# Antibody Fv variants against a DUF3795 domain-containing protein

The antibody Fv covered a surface of loops and helical segments on a DUF3795 domain-containing protein from Archaea, where aromatic side chains lay among charged ones.

Target sequence: MSNLFSPCGINCAACPWYKGEMEPQCAGCYAVEGKPFWGTCEAFSCAAEHGVEHCGLCSDFPCREFMTRYDPREGPENALMRAGLLAYRAKYGDEEALELLEKAESYEKPE

Starting Fv: VH: QVQLVQSGAEVKKPGASVKVSCKASGYTFTNYFIHWVRQAPGQGLEWMGYIVPNNGPAKYNEKFRGKATMTSDTSASTAYMELSSLRSDDTAVYYCARTYFPRLKFYDWGQGTTVTVSS VL: DIVMTQSPSTLSASVGDRVTITCKASQDVSKKLAWYQQKPGKAPKLLISDASKLASGVPSRFSGSGSGTEFTLTISSLQPDDFATYFCQQNYKIPLTFGQGTKLEIK

Predicted starting complex, target first:
């Protein structure tokens, strides 16, 4: 079970708090059972209540609550990306989902 | 609409202290970190630190440890920064700005509070 | 601390010119680099995040590139509204640090 994915599709491997570059250091959602230093993670609690490891495995996914959980200053693009990532993760597993995410984050358009 | 409204300009003598406020509106105060950034006259920007929401700890730039004290009042949606033992080189504009965890993008800034320290 | 060094410190250019501002980090910051615009008497405004991602509402004439230790901000066709001071900022690790600024003056 990878601590590098959150139930809501955030890449912990790229997170400065998870990497220890910011303080306090985040141990990951599964390690703190959805109670990170900044509060209580509603997405973790919801996934646990539905008996799933992450939102992509929920029979109600993608739900309205998930699709509206984004920074209003940036809009819904992040929520769309996380939904696609979790759907891919649910079908092909963590390793393939992480590889795709890493490729997306480092992608340079060909000429 | 997100707004960060800071307290008004202050003129102080050396040795005094000052407390700047930053009142947030237009969003839920949780999940947002309030950072403080200063800009001395004609100078660049210096990050001073942030406060973690929900009564979490403050994290300071080492340069300002002991000079600045950052606190918050979640019920009032307000962050505070107190500067102690003021000196003339503390003269600057002090900004609050927010980030949405886990990102470090400063979309929203307060209007700035000018603190002038003169003898 | 990661030192961010901008060049040039002052740049004079005409409307329509292509302008490039550079920022060098004293150590590898990956793509954790932002660019801000600041006009006199105002707070900074985010232009570019993650080295190359244009912030919402920012005109497409602004672009950013780079990774690691060297980064550039480009304005493809300078407009009168672009008169300002520009700062780079690393958000790779604390303390977060800014470049010293580049003042862009329009002739």
């Amino acid at each position: 079970m990878s601590n590098l994915f959150s139930p809501c599709g955030i890449n912990c491997a790229a997170c400065p708090w998870y990497k220890g570059e910011m303080e306090p250091q985040c141990a990951g959602c599964y390690a703190v059972e959805g109670k990170p230093f900044w509060g209580t993670c509603e997405a973790f609690s919801c996934a646990a209540e539905h008996g799933v490891e992450h939102c992509g495995l929920c029979s109600d996914f993608p739900c309205r609550e998930f699709m509206t959980r984004y920074d209003p200053r940036e809009g819904p693009e992040n929520a769309l990306m996380r939904a696609g990532l979790l759907a891919y993760r649910a079908k092909y597993g963590d390793e393939e989902a992480l590889e795709l995410l890493e490729k997306a984050e480092s992608y340079e358009k060909p000429e | 609409q997100v707004q960060l409204v800071q307290s008004g300009a202050e003129v102080k003598k050396p040795g005094a202290s000052v407390k700047v406020s930053c009142k947030a509106s237009g969003y839920t105060f949780t999940n947002y970190f309030i950072h403080w950034v200063r800009q001395a006259p004609g100078q660049g920007l210096e990050w001073m630190g942030y406060i973690v929401p929900n009564n979490g700890p403050a994290k300071y730039n080492e340069k300002f440890r002991g000079k600045a004290t950052m606190t918050s009042d979640t019920s009032a949606s307000t962050a505070y920064m107190e500067l102690s033992s003021l000196r003339s080189d503390d003269t600057a504009v002090y900004y609050c700005a927010r980030t949405y965890f886990p990102r470090l993008k400063f979309y929203d800034w307060g209007q700035g509070t000018t603190v002038t320290v003169s003898s | 601390d990661i030192v961010m060094t901008q060049s040039p410190s002052t740049l004079s250019a005409s409307v329509g010119d292509r302008v490039t501002i550079t920022c060098k980090a004293s150590q590898d910051v990956s793509k954790k680099l932002a660019w801000y615009q600041q006009k006199p008497g105002k707070a900074p405004k985010l232009l570019i995040s993650d080295a190359s991602k244009l912030a919402s509402g920012v005109p497409s004439r602004f672009s950013g590139s780079g990774s690691g230790t060297e980064f550039t901000l480009t304005i493809s066709s300078l407009q009168p509204d672009d008169f300002a001071t520009y700062f780079c900022q690393q958000n790779y690790k604390i303390p977060l640090t800014f470049g010293q600024g580049t003042k862009l003056e329009i002739k």

All structures were modelled and all binding effects predicted from them, with nothing measured. H: and L: mark the binder's heavy and light chains, each numbered sequentially, and unprefixed residues belong to the target. Each step was compared with the reference, the best design up to that point.

## Step 1

H:Val52 to Met and H:Tyr100 to Lys replaced a valine against Phe37 and Trp38 and a ring against Asp71. Introducing them gave no appreciable shift in predicted binding. The methionine kept only Trp38 and the lysine had no steady partner, but a new hydrogen bond from the H:Pro102 backbone to Trp17 may have compensated. The starting design remained the reference.

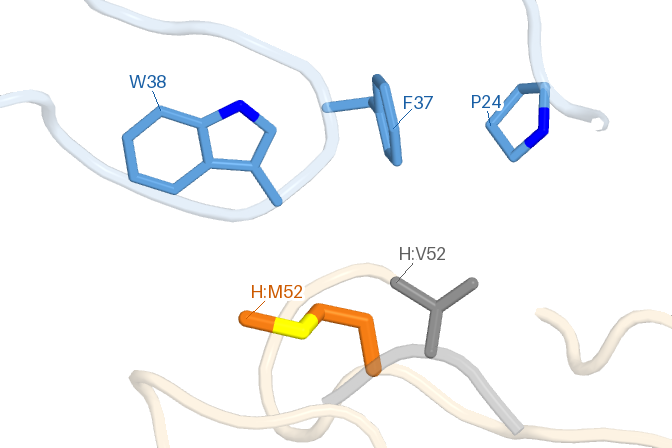
H:Val52 to Met near Phe37 and Trp38, with the old side chain gray, the new one orange and target residues blue. Here and below, any dashes link polar atoms that lie close in one sampled model; the description keeps to bonds found in a majority of the models.

## Step 2

H:Phe33 to Tyr altered a ring against Trp17 and Phe37, and H:Lys105 to Thr replaced a salt-bridge partner of Glu74. The pair was expected to weaken the complex. No reliable binding geometry emerged to explain why.

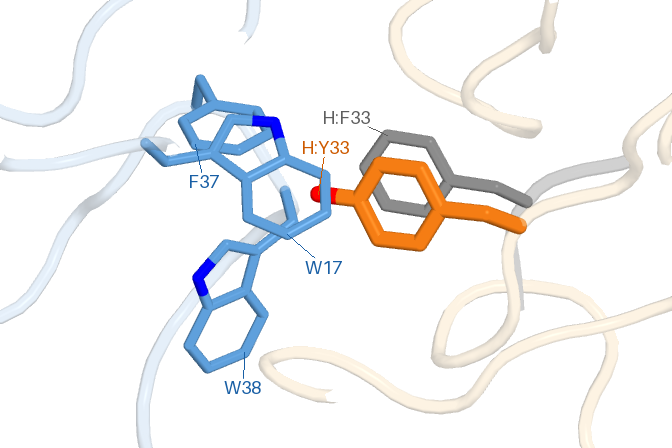
H:Phe33 to Tyr near Trp17, Phe37 and Trp38.

## Step 3

H:Asn54 to Gln lengthened a residue hydrogen-bonded to the Trp38 backbone, and L:Tyr92 to Lys replaced a ring against Glu21. The modelled interaction gained greatly in strength, and this variant became the reference. The glutamine only grazed Trp38, Gly39 and Thr40, while the lysine formed a salt bridge with Glu21. That pairing may have helped, as may new contacts from the third heavy-chain loop to Cys15, Pro16 and Tyr70, although neither mutation was tested alone.

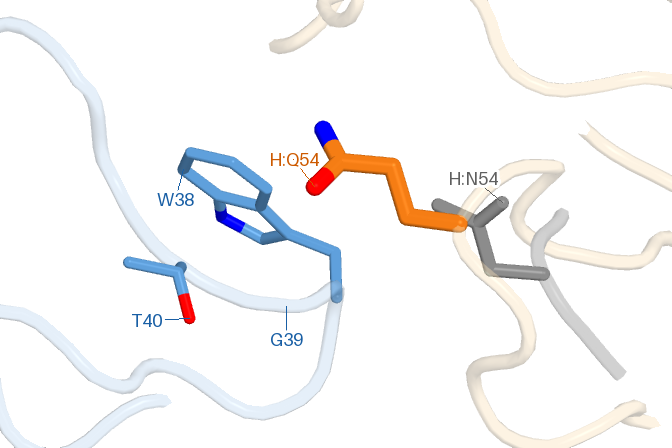
H:Asn54 to Gln near Trp38, Gly39 and Thr40.

## Step 4

H:Tyr100 to Ser removed a ring against Tyr70 and Asp71, and H:Asp108 to Tyr replaced an acid paired with Arg73. Introducing both lowered predicted affinity. The serine scarcely reached Asp71, while the new tyrosine hydrogen-bonded to Asp71 and lay against Arg73. These contacts apparently did not repay the lost packing and salt bridge.

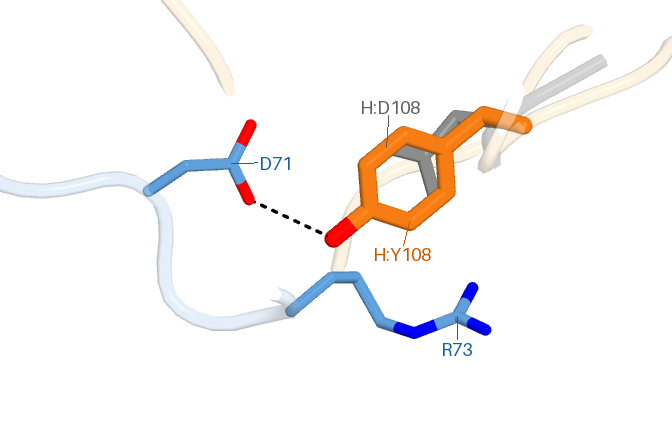
H:Asp108 to Tyr near Asp71 and Arg73.

## Step 5

H:Gln54 to Asn shortened the residue grazing Trp38 through Thr40, and H:Tyr100 to Thr removed the ring against Tyr70 and Asp71. So edited, the Fv was predicted to bind less strongly. The asparagine rested on Gly39 and the threonine hardly met Asp71. Lost contacts elsewhere, with Pro16 and Trp17, may have contributed.

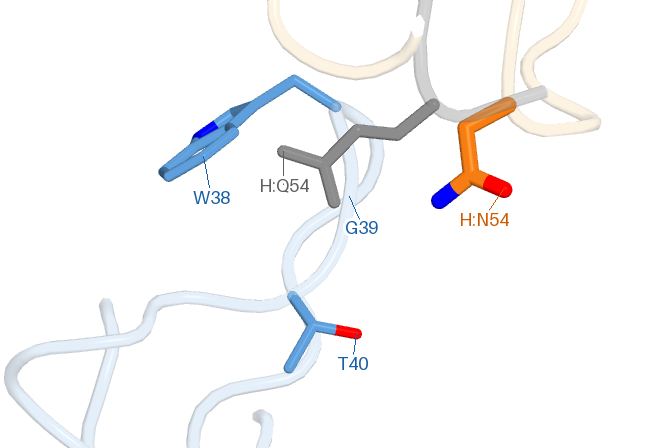
H:Gln54 to Asn near Trp38, Gly39 and Thr40.

## Step 6

H:Arg103 to Val and H:Asp108 to Tyr replaced the salt-bridge partners of Glu74 and Arg73, respectively. Together they made the Fv a looser predicted partner. The valine only brushed Glu74, and the tyrosine again met Asp71 and Arg73. Neutral side chains probably suited this charged patch less well.

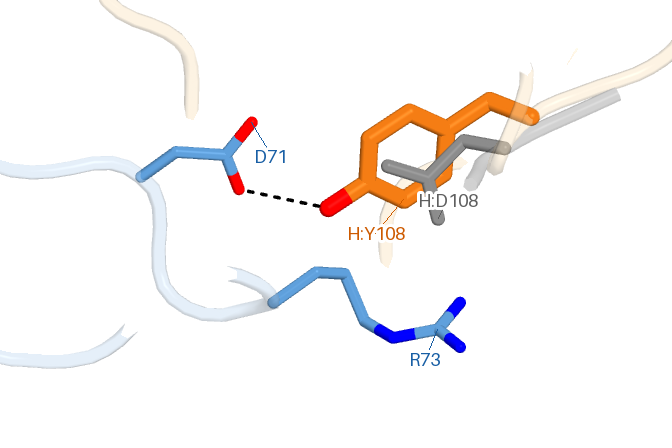
H:Asp108 to Tyr beside Asp71 and Arg73.

## Step 7

H:Tyr50 to Val removed a ring that contacted Trp17 and Met22 and hydrogen-bonded to Trp17 and the Glu23 backbone. L:Lys93 to Tyr replaced a residue grazing Glu21. The result was a decline in predicted binding. The valine kept only Met22, the tyrosine found no steady contact, and L:Lys92 lost its salt bridge, any of which could have mattered.

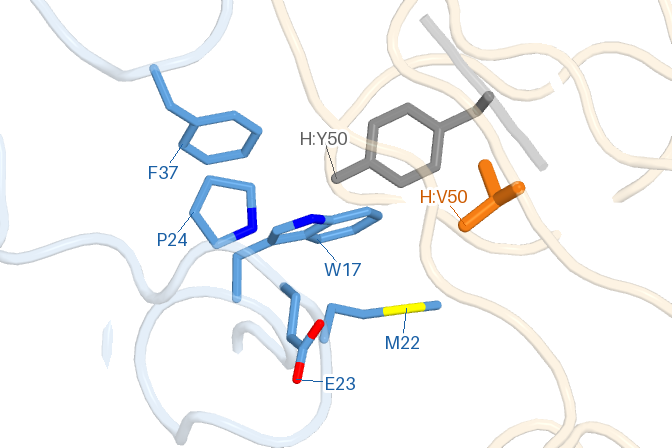
H:Tyr50 to Val near Trp17, Met22 and Glu23.

## Step 8

L:Lys92 to Gly removed the side chain paired with Glu21, and L:Ile94 to Gly removed one against Met22 and Glu23. The mutations were expected to strengthen the complex, and both entered the reference. L:Gly92 barely reached Glu21, but L:Gly94 formed a backbone-to-backbone hydrogen bond with it. H:Trp47 and L:Leu96 now met Met22, and H:Tyr32 hydrogen-bonded to Asp71. Less bulk may have let the light-chain loop settle closer.

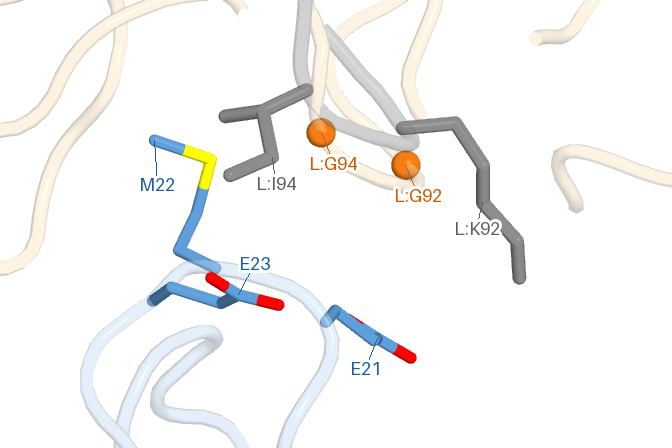
L:Lys92 to Gly and L:Ile94 to Gly near Glu21, Met22 and Glu23.

## Step 9

H:Tyr32 to Lys replaced a hydrogen-bond partner of Asp71, and L:Leu96 to Ile reshaped a residue against Met22. The modelled interaction lost much strength against the reference. Neither new residue held a steady contact, suggesting that complementary charge or similar hydrophobicity was insufficient without a matching shape.

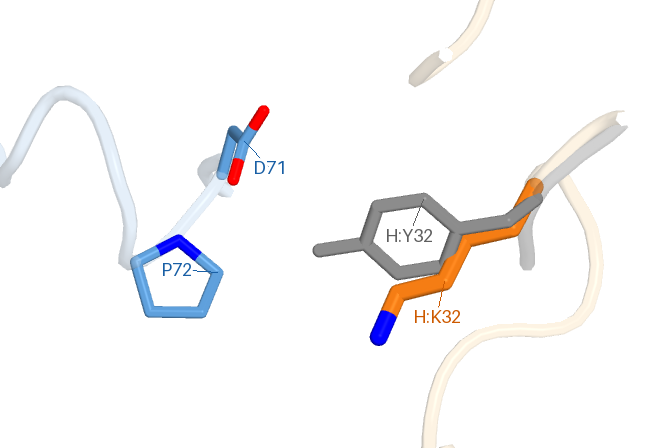
H:Tyr32 to Lys near Asp71 and Pro72.

## Step 10

H:Phe101 to Tyr added a hydroxyl to a ring against Cys15, Trp17, Phe37 and Trp38, and L:Gly92 to Lys restored a side chain beside Glu21. Introducing both raised predicted affinity, giving a new reference. The tyrosine kept the three aromatic contacts, and the lysine paired with Glu21 despite the nearby positive charge of Lys19. Combining that salt bridge with the L:Gly94 backbone bond may have helped, though the hydroxyl's share was unresolved.

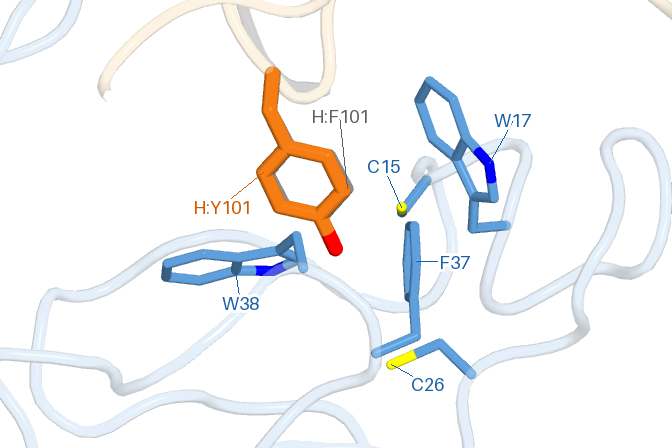
H:Phe101 to Tyr near Cys15, Trp17, Phe37 and Trp38.

## Step 11

H:Leu104 to Gly removed a side chain nestled against Pro16, Trp17 and Met22, and L:Leu96 to Ile altered one now just brushing Met22. So edited, the Fv was predicted to bind far less strongly. It could not be placed reliably, so the loss of hydrophobic packing remained only a plausible cause.

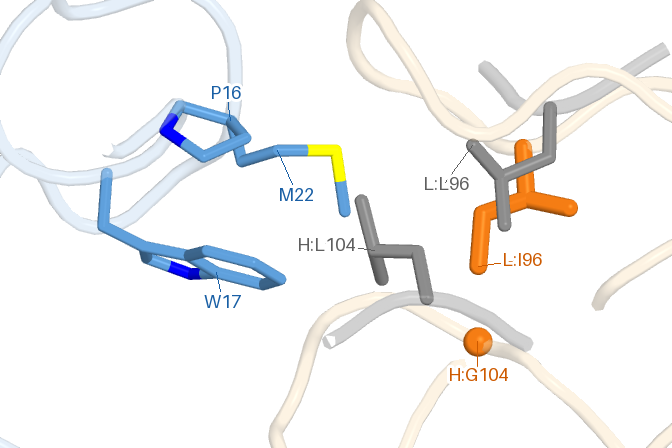
H:Leu104 to Gly and L:Leu96 to Ile near Pro16, Trp17 and Met22.

## Step 12

H:Tyr50 to His changed the ring contacting Trp17, Met22 and Glu23, and H:Lys105 to Glu reversed a charge paired with Glu74. They made the Fv a far looser predicted partner. The histidine retained only the Glu23 backbone bond, while the glutamate sat close to Glu74. Lost packing and charge repulsion were both likely contributors.

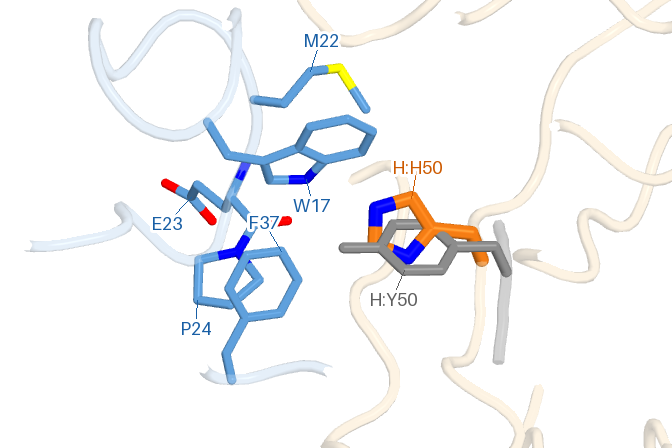
H:Tyr50 to His near Trp17, Met22 and Glu23.

## Step 13

H:Tyr101 to Val removed the ring against Trp17, Phe37 and Trp38, and L:Lys93 to Arg changed a residue against Glu21. What followed was a decline in predicted binding. The arginine preserved its contact, whereas the valine only skimmed Trp38 and was probably too short to span the aromatic cluster.

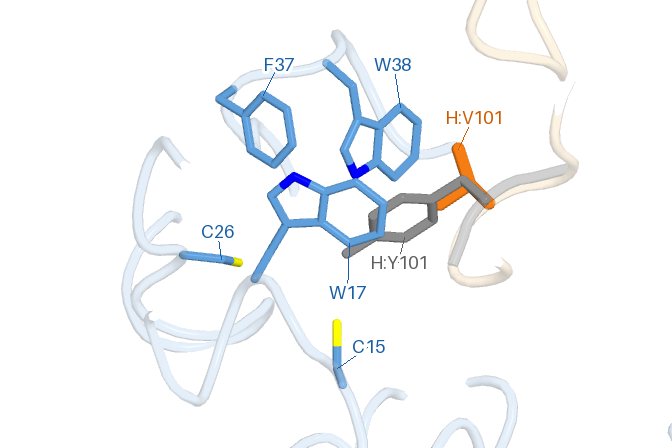
H:Tyr101 to Val near Trp17, Phe37 and Trp38.

## Step 14

H:Tyr101 to Gly removed the same ring, and H:Leu104 to Trp enlarged the residue against Pro16, Trp17 and Met22. The pair was expected to weaken the complex greatly. Without a dependable model of the contacts, a cavity at one position and crowding at the other were conjecture.

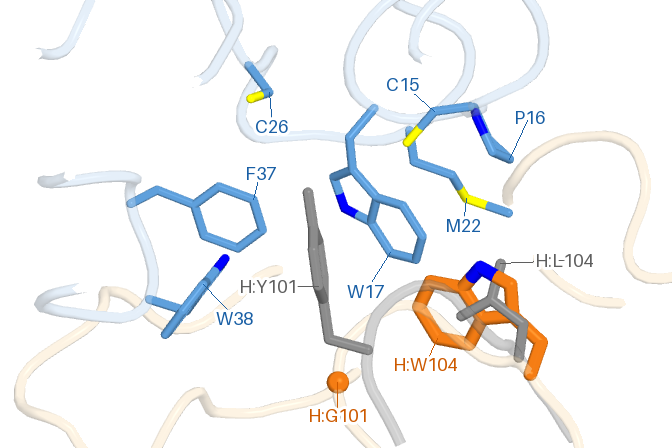
H:Tyr101 to Gly and H:Leu104 to Trp near Pro16, Trp17, Met22, Phe37 and Trp38.

## Step 15

H:Val52 to Leu enlarged a residue against Trp38, and H:Leu104 to Tyr enlarged the one against Pro16, Trp17 and Met22. The computed interaction fell far below the reference in strength. The binding geometry was uncertain, though the added bulk may have fitted poorly.

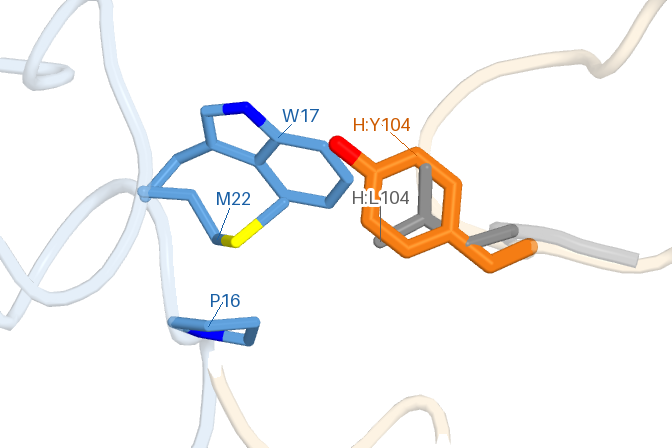
H:Leu104 to Tyr near Pro16, Trp17 and Met22.

## Step 16

H:Tyr100 to Leu replaced a ring that contacted Tyr70 and Asp71 and hydrogen-bonded to the Tyr70 backbone. H:Leu104 to Ile moved the branch point of the side chain against Pro16, Trp17 and Met22. Introducing both lowered predicted affinity. The leucine kept only Asp71, and although the isoleucine retained all three partners, H:Pro102 lost contact with Trp17. Either change in fit could have been responsible.

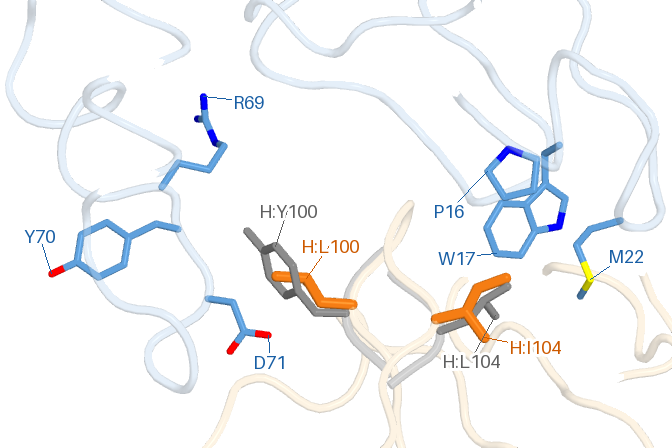
H:Tyr100 to Leu and H:Leu104 to Ile near Pro16, Trp17, Met22, Tyr70 and Asp71.

## The resulting design and the target's preferences

The step 10 variant ranked best, with far stronger predicted binding than the start. It carried H:Asn54 to Gln, H:Phe101 to Tyr, L:Tyr92 to Lys and L:Ile94 to Gly.

Final Fv: VH: QVQLVQSGAEVKKPGASVKVSCKASGYTFTNYFIHWVRQAPGQGLEWMGYIVPQNGPAKYNEKFRGKATMTSDTSASTAYMELSSLRSDDTAVYYCARTYYPRLKFYDWGQGTTVTVSS VL: DIVMTQSPSTLSASVGDRVTITCKASQDVSKKLAWYQQKPGKAPKLLISDASKLASGVPSRFSGSGSGTEFTLTISSLQPDDFATYFCQQNKKGPLTFGQGTKLEIK

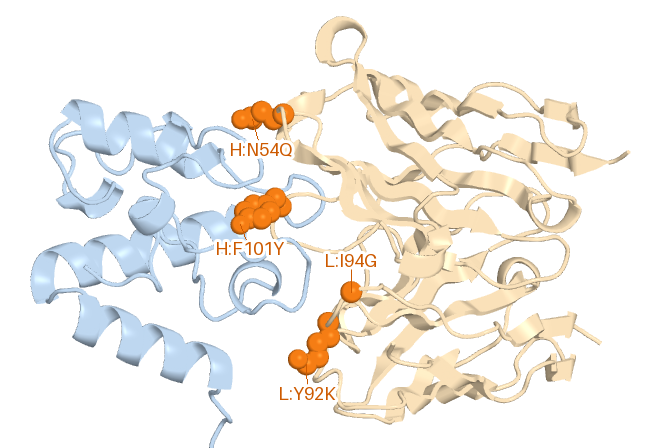
The whole final complex, with the target pale blue, the binder pale orange and side chains that differ from the start as orange spheres.

Because mutations came in pairs, preferences at single positions were inferred. The predictions favored a close hydrophobic fit around Trp17, Met22, Phe37 and Trp38, supplied by H:Phe33, the hydrogen-bonding ring of H:Tyr50, an aromatic at H:101 and leucine at H:104. Around that core they favored complementary charges, with H:Arg103 and H:Lys105 facing Glu74, H:Asp108 facing Arg73, and L:Lys92 facing Glu21 alongside a backbone contact from L:Gly94. The best design also had glutamine at H:54 and tyrosine at H:100, although lysine at H:100 was tolerated in one early pairing.

The predictions disfavored variants that shrank the rings at H:50 or H:101, changed the size or branching of H:Leu104, replaced H:Tyr32 and L:Leu96 together, or neutralized or reversed the charges paired with Arg73 and Glu74.